# A Minibinder for an Actinomycete Sigma-70-like Protein

The target was a Sigma-70-like protein from Actinomycetes.

Target sequence: MADELERARKRESKLVAVFSAIDARADAEAALGEALIELKDLGVAQSDLAEMTGLSAREVGTAIRAAKDRTAPDDQTPETTDEHASDTTSDHNGAESH

Starting binder sequence: SRMRRLFMIMEKIRAAIEYLESLKSNFEDAIKEALESGDEVAAEIIAERFRKFLRYLRVLKNLYRKLRAQ

Backbone model:
Amino acid sequence: MADELERARKRESKLVAVFSAIDARADAEAALGEALIELKDLGVAQSDLAEMTGLSAREVGTAIRAAKDRTAPDDQTPETTDEHASDTTSDHNGAESH
Amino acid sequence: SRMRRLFMIMEKIRAAIEYLESLKSNFEDAIKEALESGDEVAAEIIAERFRKFLRYLRVLKNLYRKLRAQ
Repeated sequence: MADELERARKRESKLVAVFSAIDARADAEAALGEALIELKDLGVAQSDLAEMTGLSAREVGTAIRAAKDRTAPDDQTPETTDEHASDTTSDHNGAESH
Repeated sequence: SRMRRLFMIMEKIRAAIEYLESLKSNFEDAIKEALESGDEVAAEIIAERFRKFLRYLRVLKNLYRKLRAQ
């Protein structure tokens, strides 16, 4: 009788460990991405970030983009236009000073 | 100042490393418990997640050491 309760507790403990492992990996990924964003904002080149981390420059860019998506406000422009129409109207070729 | 901002970033990285280090034994214990119960599938799932966690932790440590050396 105590064995049945103990087996149930062990199953529950393993499920918690799996979910905790998923959360811990996500925490590590988020910490890395946020650090990369802040260093880039300080002017550290993406190639230097790659050398410091051992990641490729592409991997650094991906981590930064993913972290920006996690922290950015949700203000993306809705996709309400079909790109079907022939849109040949462009602004004038006016002077683009400034 | 830029130097103050860098110091704050480095402190955040160090704190994240310490937090993540404290979780390593949880992974190790969970893998051992799964193996002791004969659940090889659970042990492999947890171990795979642990390897990914360790990769990110190593990357953070490398970054911290390089920043500190500057």

All structures, and all judgments of whether a mutation helped or harmed binding, were computed rather than measured.

## 1. D39A

D39, in the loop between the binder's two helices, formed a salt bridge with target K14. With D39A, predicted binding was essentially unchanged. Alanine still lay against K14, suggesting that this charge pair contributed little. The starting binder remained the working design.

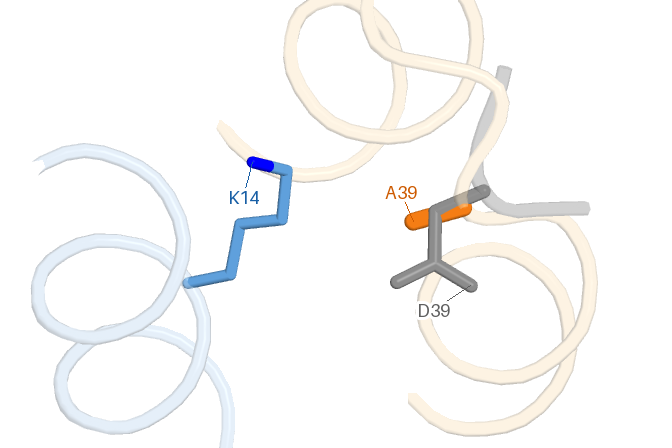
D39A beside target K14, with the old side chain gray, the new one orange and target residues blue. These views use one predicted model apiece and draw its polar contacts as dashes; only those that persist from model to model count as bonds in the text.

## 2. S37E

S37, at the end of the binder's first helix, hydrogen-bonded to target K14. Predicted affinity increased with S37E, and this mutant became the working design. Glutamate formed a salt bridge with K14 and rested against target K10. Its reach and negative charge probably suited this basic patch.

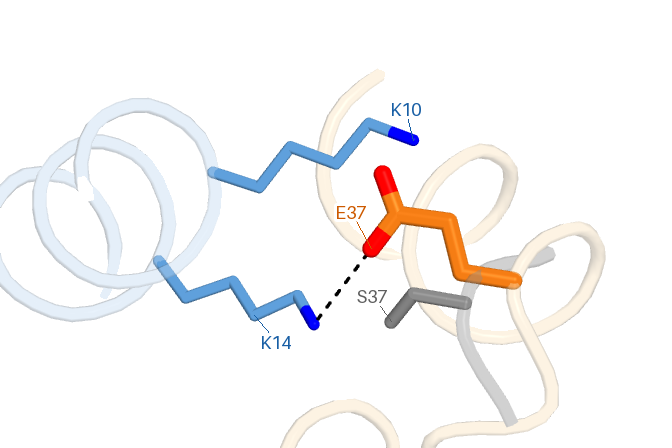
S37E with target K10 and K14.

## 3. L6I

L6, early in the first helix, packed against target L42. L6I was predicted to be damaging and was dropped. Isoleucine only grazed L42, and binder R2 lost its packing there too. Branching nearer the backbone may have left the side chain poorly shaped to reach the target leucine.

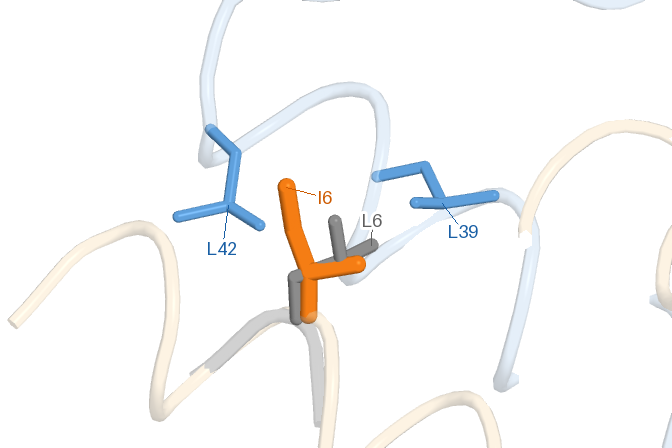
L6I with target L39 and L42.

## 4. L63A

In the second helix, L63 nestled against target L39, M52 and T53. L63A sharply reduced predicted binding and was rejected. Alanine reached only T53, the binder shifted on the target, and the distant salt bridge from binder E37 to target K14 broke. Leucine probably anchored the complex by filling a hydrophobic site.

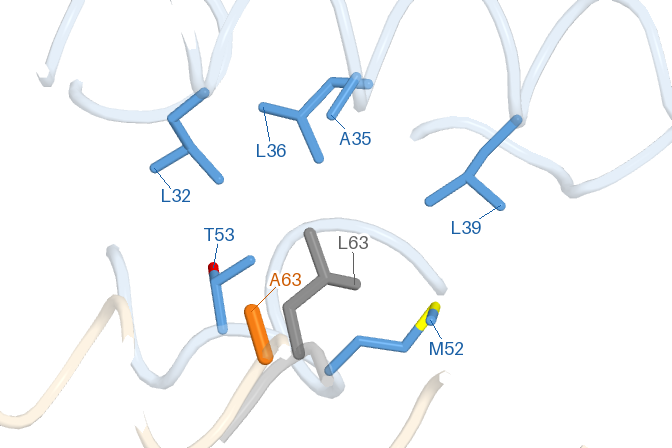
L63A among target L32, A35, L36, L39, M52 and T53.

## 5. F53Y

F53, midway along the second helix, lay against target A24 and R25. Predicted affinity was lower for F53Y, so phenylalanine stayed. Tyrosine kept the A24 contact but lost R25. Its hydroxyl found no hydrogen-bond partner on the target and may have been awkward to accommodate.

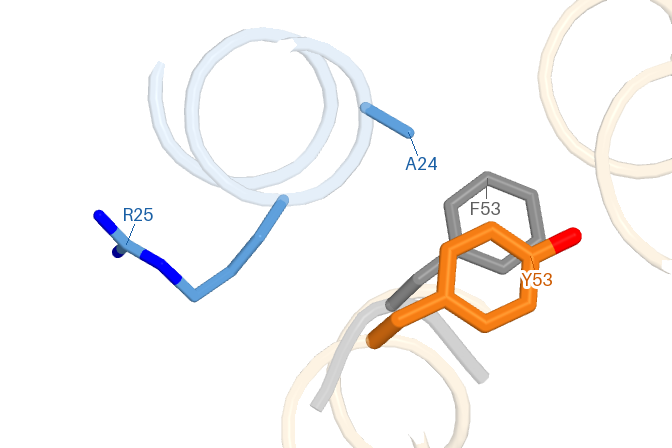
F53Y with target A24 and R25.

## 6. K66H

K66, near the binder's C-terminus, touched target M52. K66H was predicted to be tolerated, though it was not adopted. Histidine preserved the contact and added a hydrogen bond to the M52 backbone, while binder R2 let go of target L42. An extra hydrogen bond thus brought no evident net gain.

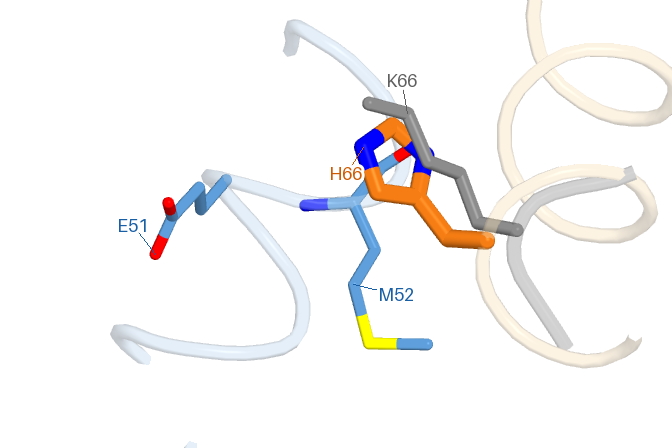
K66H with target E51 and M52.

## 7. L23H, A42L and R49E

Binder L23 skimmed target A24, while in the second helix A42 touched target K14 and R49 lay against target A21 and I22. Together, L23H, A42L and R49E improved predicted binding, and all three entered the working design.

H23 and L42 made much the same contacts as their predecessors. E49 retained the packing and added a salt bridge to target R25, while binder E37 switched its salt bridge from target K14 to K10. Replacing a positive charge near R25 with a negative one plausibly helped, but no mutation was tested alone.

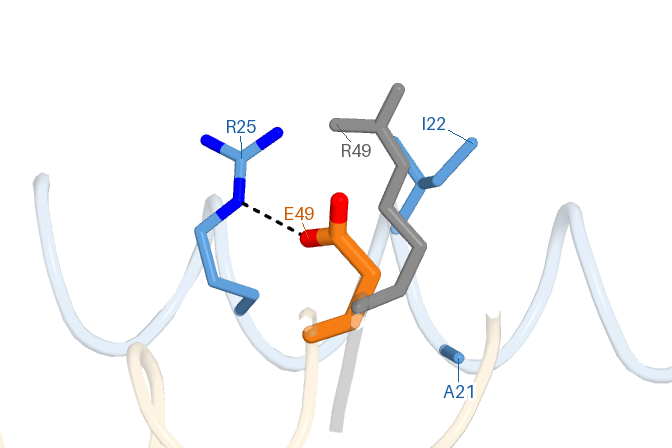
R49E with target A21, I22 and R25.

## 8. Y19F, L20F and E37G

In the first helix, Y19 hydrogen-bonded to target D27, L20 contacted target D27 and A28, and E37 paired with target K10. The combination of Y19F, L20F and E37G left predicted affinity about level and was not kept. F19 and G37 made no lasting target contact, whereas F20 extended its reach to target A31. Either the lost polar interactions mattered little, or the broader packing offset them.

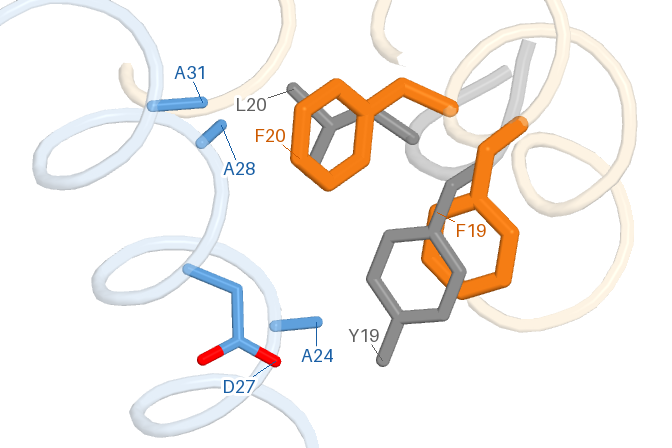
L20F and Y19F with target A24, D27, A28 and A31.

## 9. R5A, L20I and V59T

Binder R5 touched target L42, L20 touched target D27 and A28, and V59, in the second helix, met target L32, T53 and L55. Predicted binding was much the same with R5A, L20I and V59T, and the working design stood. A5 scarcely reached L42, I20 kept only A28, and binder Y19 disengaged from D27. Threonine retained all of valine's partners, probably because the two have similar shapes.

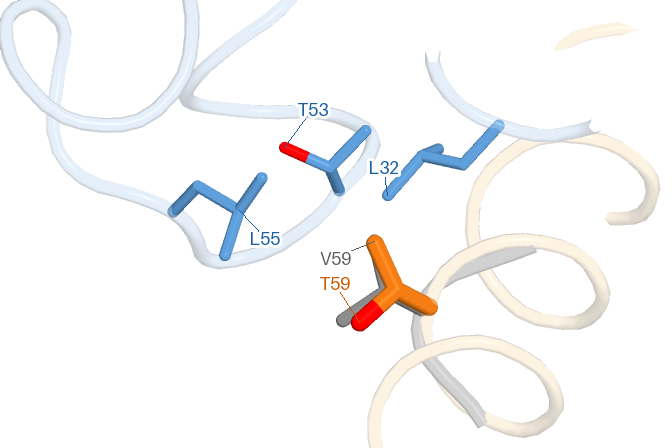
V59T with target L32, T53 and L55.

## 10. F27K, I45A and L67F

F27 in the first helix covered target A21 and A24. In the second, I45 contacted target V18, and L67 contacted target L39 and M52. Predicted affinity decreased with F27K, I45A and L67F, which were discarded.

K27 hydrogen-bonded to target S20 and touched A21 but not A24. A45 hardly reached V18, although binder I46 moved into contact with it, and F67 kept leucine's partners. Poorer hydrophobic coverage may explain the decline, but the individual effects were unresolved.

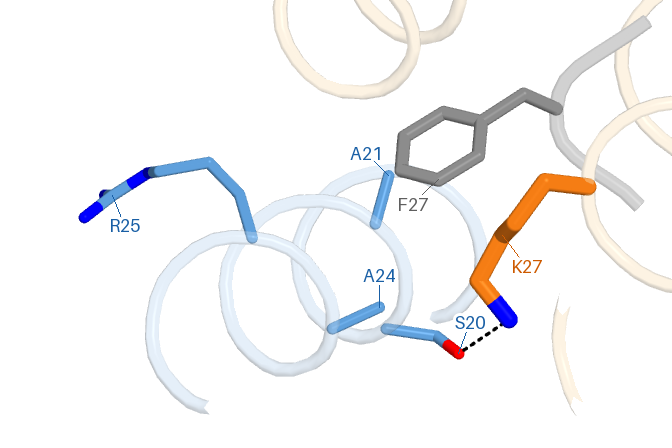
F27K with target S20, A21, A24 and R25.

## 11. R5A, E49K and K66S

Binder R5 rested on target L42, and K66 on target M52; E49 contacted target A21 and I22 and paired with R25. Predicted binding was far weaker with R5A, E49K and K66S, and the mutant was set aside.

A5 and S66 maintained their contacts, with serine also hydrogen-bonding to the M52 backbone. K49 lost both the packing and the salt bridge, merely brushing R25. Since R5A had appeared in a tolerated mutant, repulsion between K49 and R25 was a likely contributor, though K66S could not be excluded.

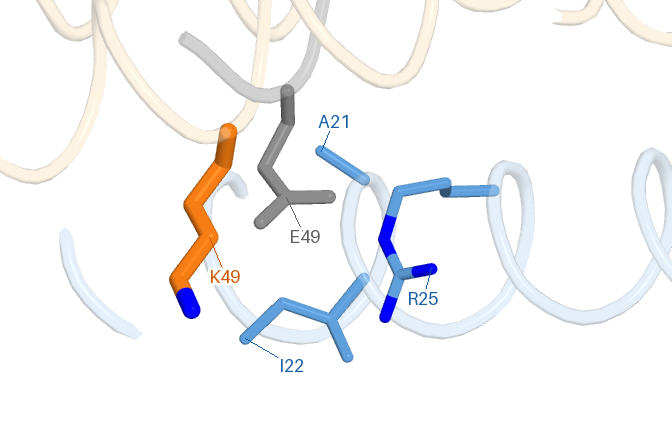
E49K with target A21, I22 and R25.

## 12. E33F and Y56T

E33, late in the first helix, had no persistent target contact. Y56, in the second, spread across target R25, A28, E29 and L32 and hydrogen-bonded to E29. The pair E33F and Y56T was predicted to be advantageous, giving a new working design.

F33 packed against target K10, R11 and K14, whose long aliphatic segments can support an aromatic ring. The smaller T56 hydrogen-bonded to both R25 and E29. The binder also repositioned: its I9 gained target A35, its Y19 and L20 gained target A24, and its L6 left target L42. Either mutation, or the new fit they produced together, could account for the gain.

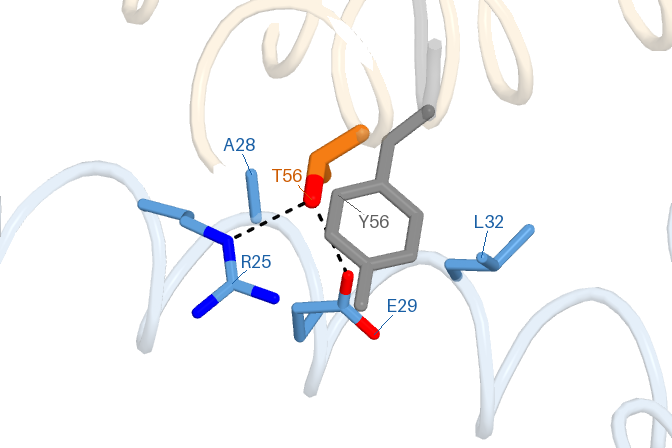
Y56T with target R25, A28, E29 and L32.

## 13. E49L

In the shifted complex, binder E49 touched target I22 but no longer paired with R25. E49L had little effect on predicted affinity and was not carried forward. Leucine likewise contacted I22. With the salt bridge already absent, a negative charge here was apparently dispensable.

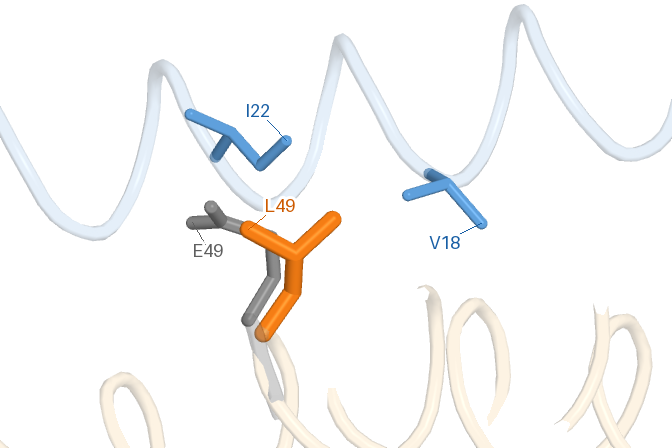
E49L with target V18 and I22.

## 14. L20W, T56W and L67W

Binder L20 lay on target A24 and A28, T56 hydrogen-bonded to target R25 and E29, and L67 met target L39 and M52. Introducing L20W, T56W and L67W lowered predicted affinity greatly, and none was retained.

W20 traded A24 for R25, W56 gained target L32 but lost threonine's hydrogen bonds, and W67 made no sustained target contact. Binder I9 also lost target L39. The bulky rings probably disturbed the fit between the helices, though no single one could be blamed.

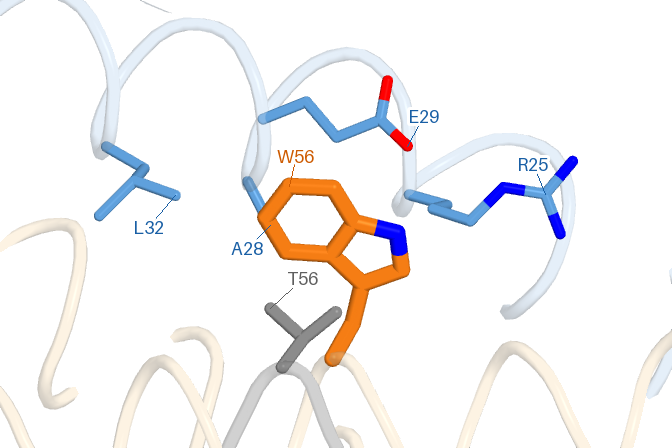
T56W with target R25, A28, E29 and L32.

## 15. I13E, F27Q and L63Y

In the first helix, I13 contacted target A35, and F27 now covered target V18, A21 and I22. Binder L63 occupied its site at target L39, M52 and T53. I13E, F27Q and L63Y were together predicted to be severely damaging and were rejected.

E13 only skimmed target A31, L32 and A35, and Q27 held just A21. Y63 kept leucine's contacts and added L32. Placing polar groups against nonpolar surfaces was a plausible cause, but their separate costs were unknown.

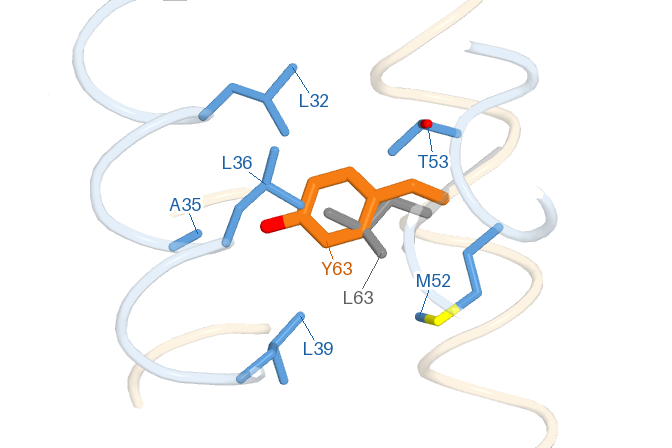
L63Y among target L32, A35, L36, L39, M52 and T53.

## 16. I9L, F27W and E37L

Along the first helix, I9 packed against target A35, E38 and L39, F27 covered target V18, A21 and I22, and E37 just reached target R7. Predicted binding fell steeply with I9L, F27W and E37L, so the working design was retained.

L9 kept the same partners, W27 lost V18, and L37 grazed target R11. Binder N26 lost its hydrogen bond to the target A17 backbone, and binder D39 its salt bridge to R11. Tryptophan may have unsettled its surroundings, but these changes did not clearly explain so large a drop.

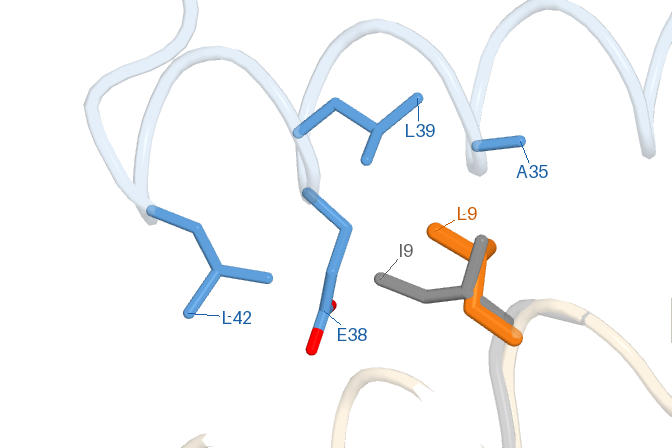
I9L with target A35, E38, L39 and L42.

## 17. F33Y and K66R

Binder F33 lay across target K10, R11 and K14, and K66 touched target M52. With F33Y and K66R, predicted affinity held steady, and the mutant was not adopted. Both residues reproduced the earlier contacts, as might be expected when an aromatic ring and a long basic side chain are each replaced in kind.

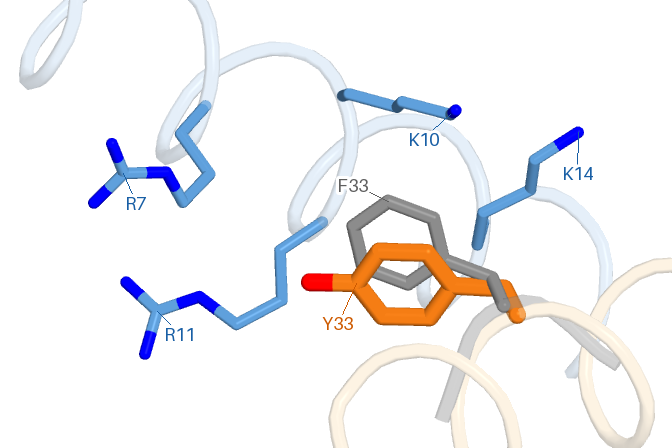
F33Y with target R7, K10, R11 and K14.

## The final design and the target's preferences

The best design was mutant 12, carrying L23H, E33F, S37E, A42L, R49E and Y56T. Its predicted binding was far stronger than that of the starting binder.

Final binder sequence: SRMRRLFMIMEKIRAAIEYLESHKSNFEDAIKFALEEGDEVLAEIIAEEFRKFLRTLRVLKNLYRKLRAQ

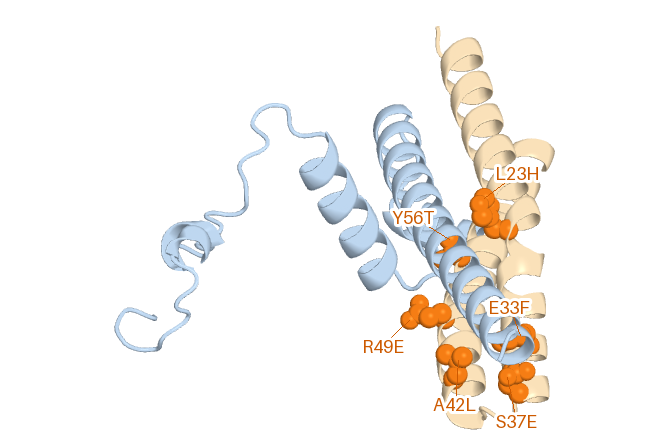
The final complex, with the target pale blue, the binder pale orange and side chains that differ from the start shown as orange spheres.

The predictions favored hydrophobic side chains of well-matched size along both binder helices. The clearest case was L63 against target L39, M52 and T53, supported by binder I9, I13 and L67 around target A35, L39 and M52. Phenylalanine was preferred to tyrosine at binder position 53, beside target R25. It also appeared best at 27, over target V18, A21 and I22, although its replacements were tested only in combinations.

At the target's basic patch of K10, R11 and K14, the predictions favored an aromatic ring at binder position 33, which arrived together with a small hydrogen-bonding threonine at 56, facing target R25 and E29. Glutamate at 37 helped early but later made little contact. Binder position 49 accepted glutamate or leucine, and 66 accepted lysine, histidine or arginine.

The predictions argued against alanine at binder position 63 and, in the earlier pose, isoleucine at 6. With less certainty, because the mutations came in groups, they also disfavored a positive charge at 49, polar residues at 13 and 27, and tryptophans crowded into the interface.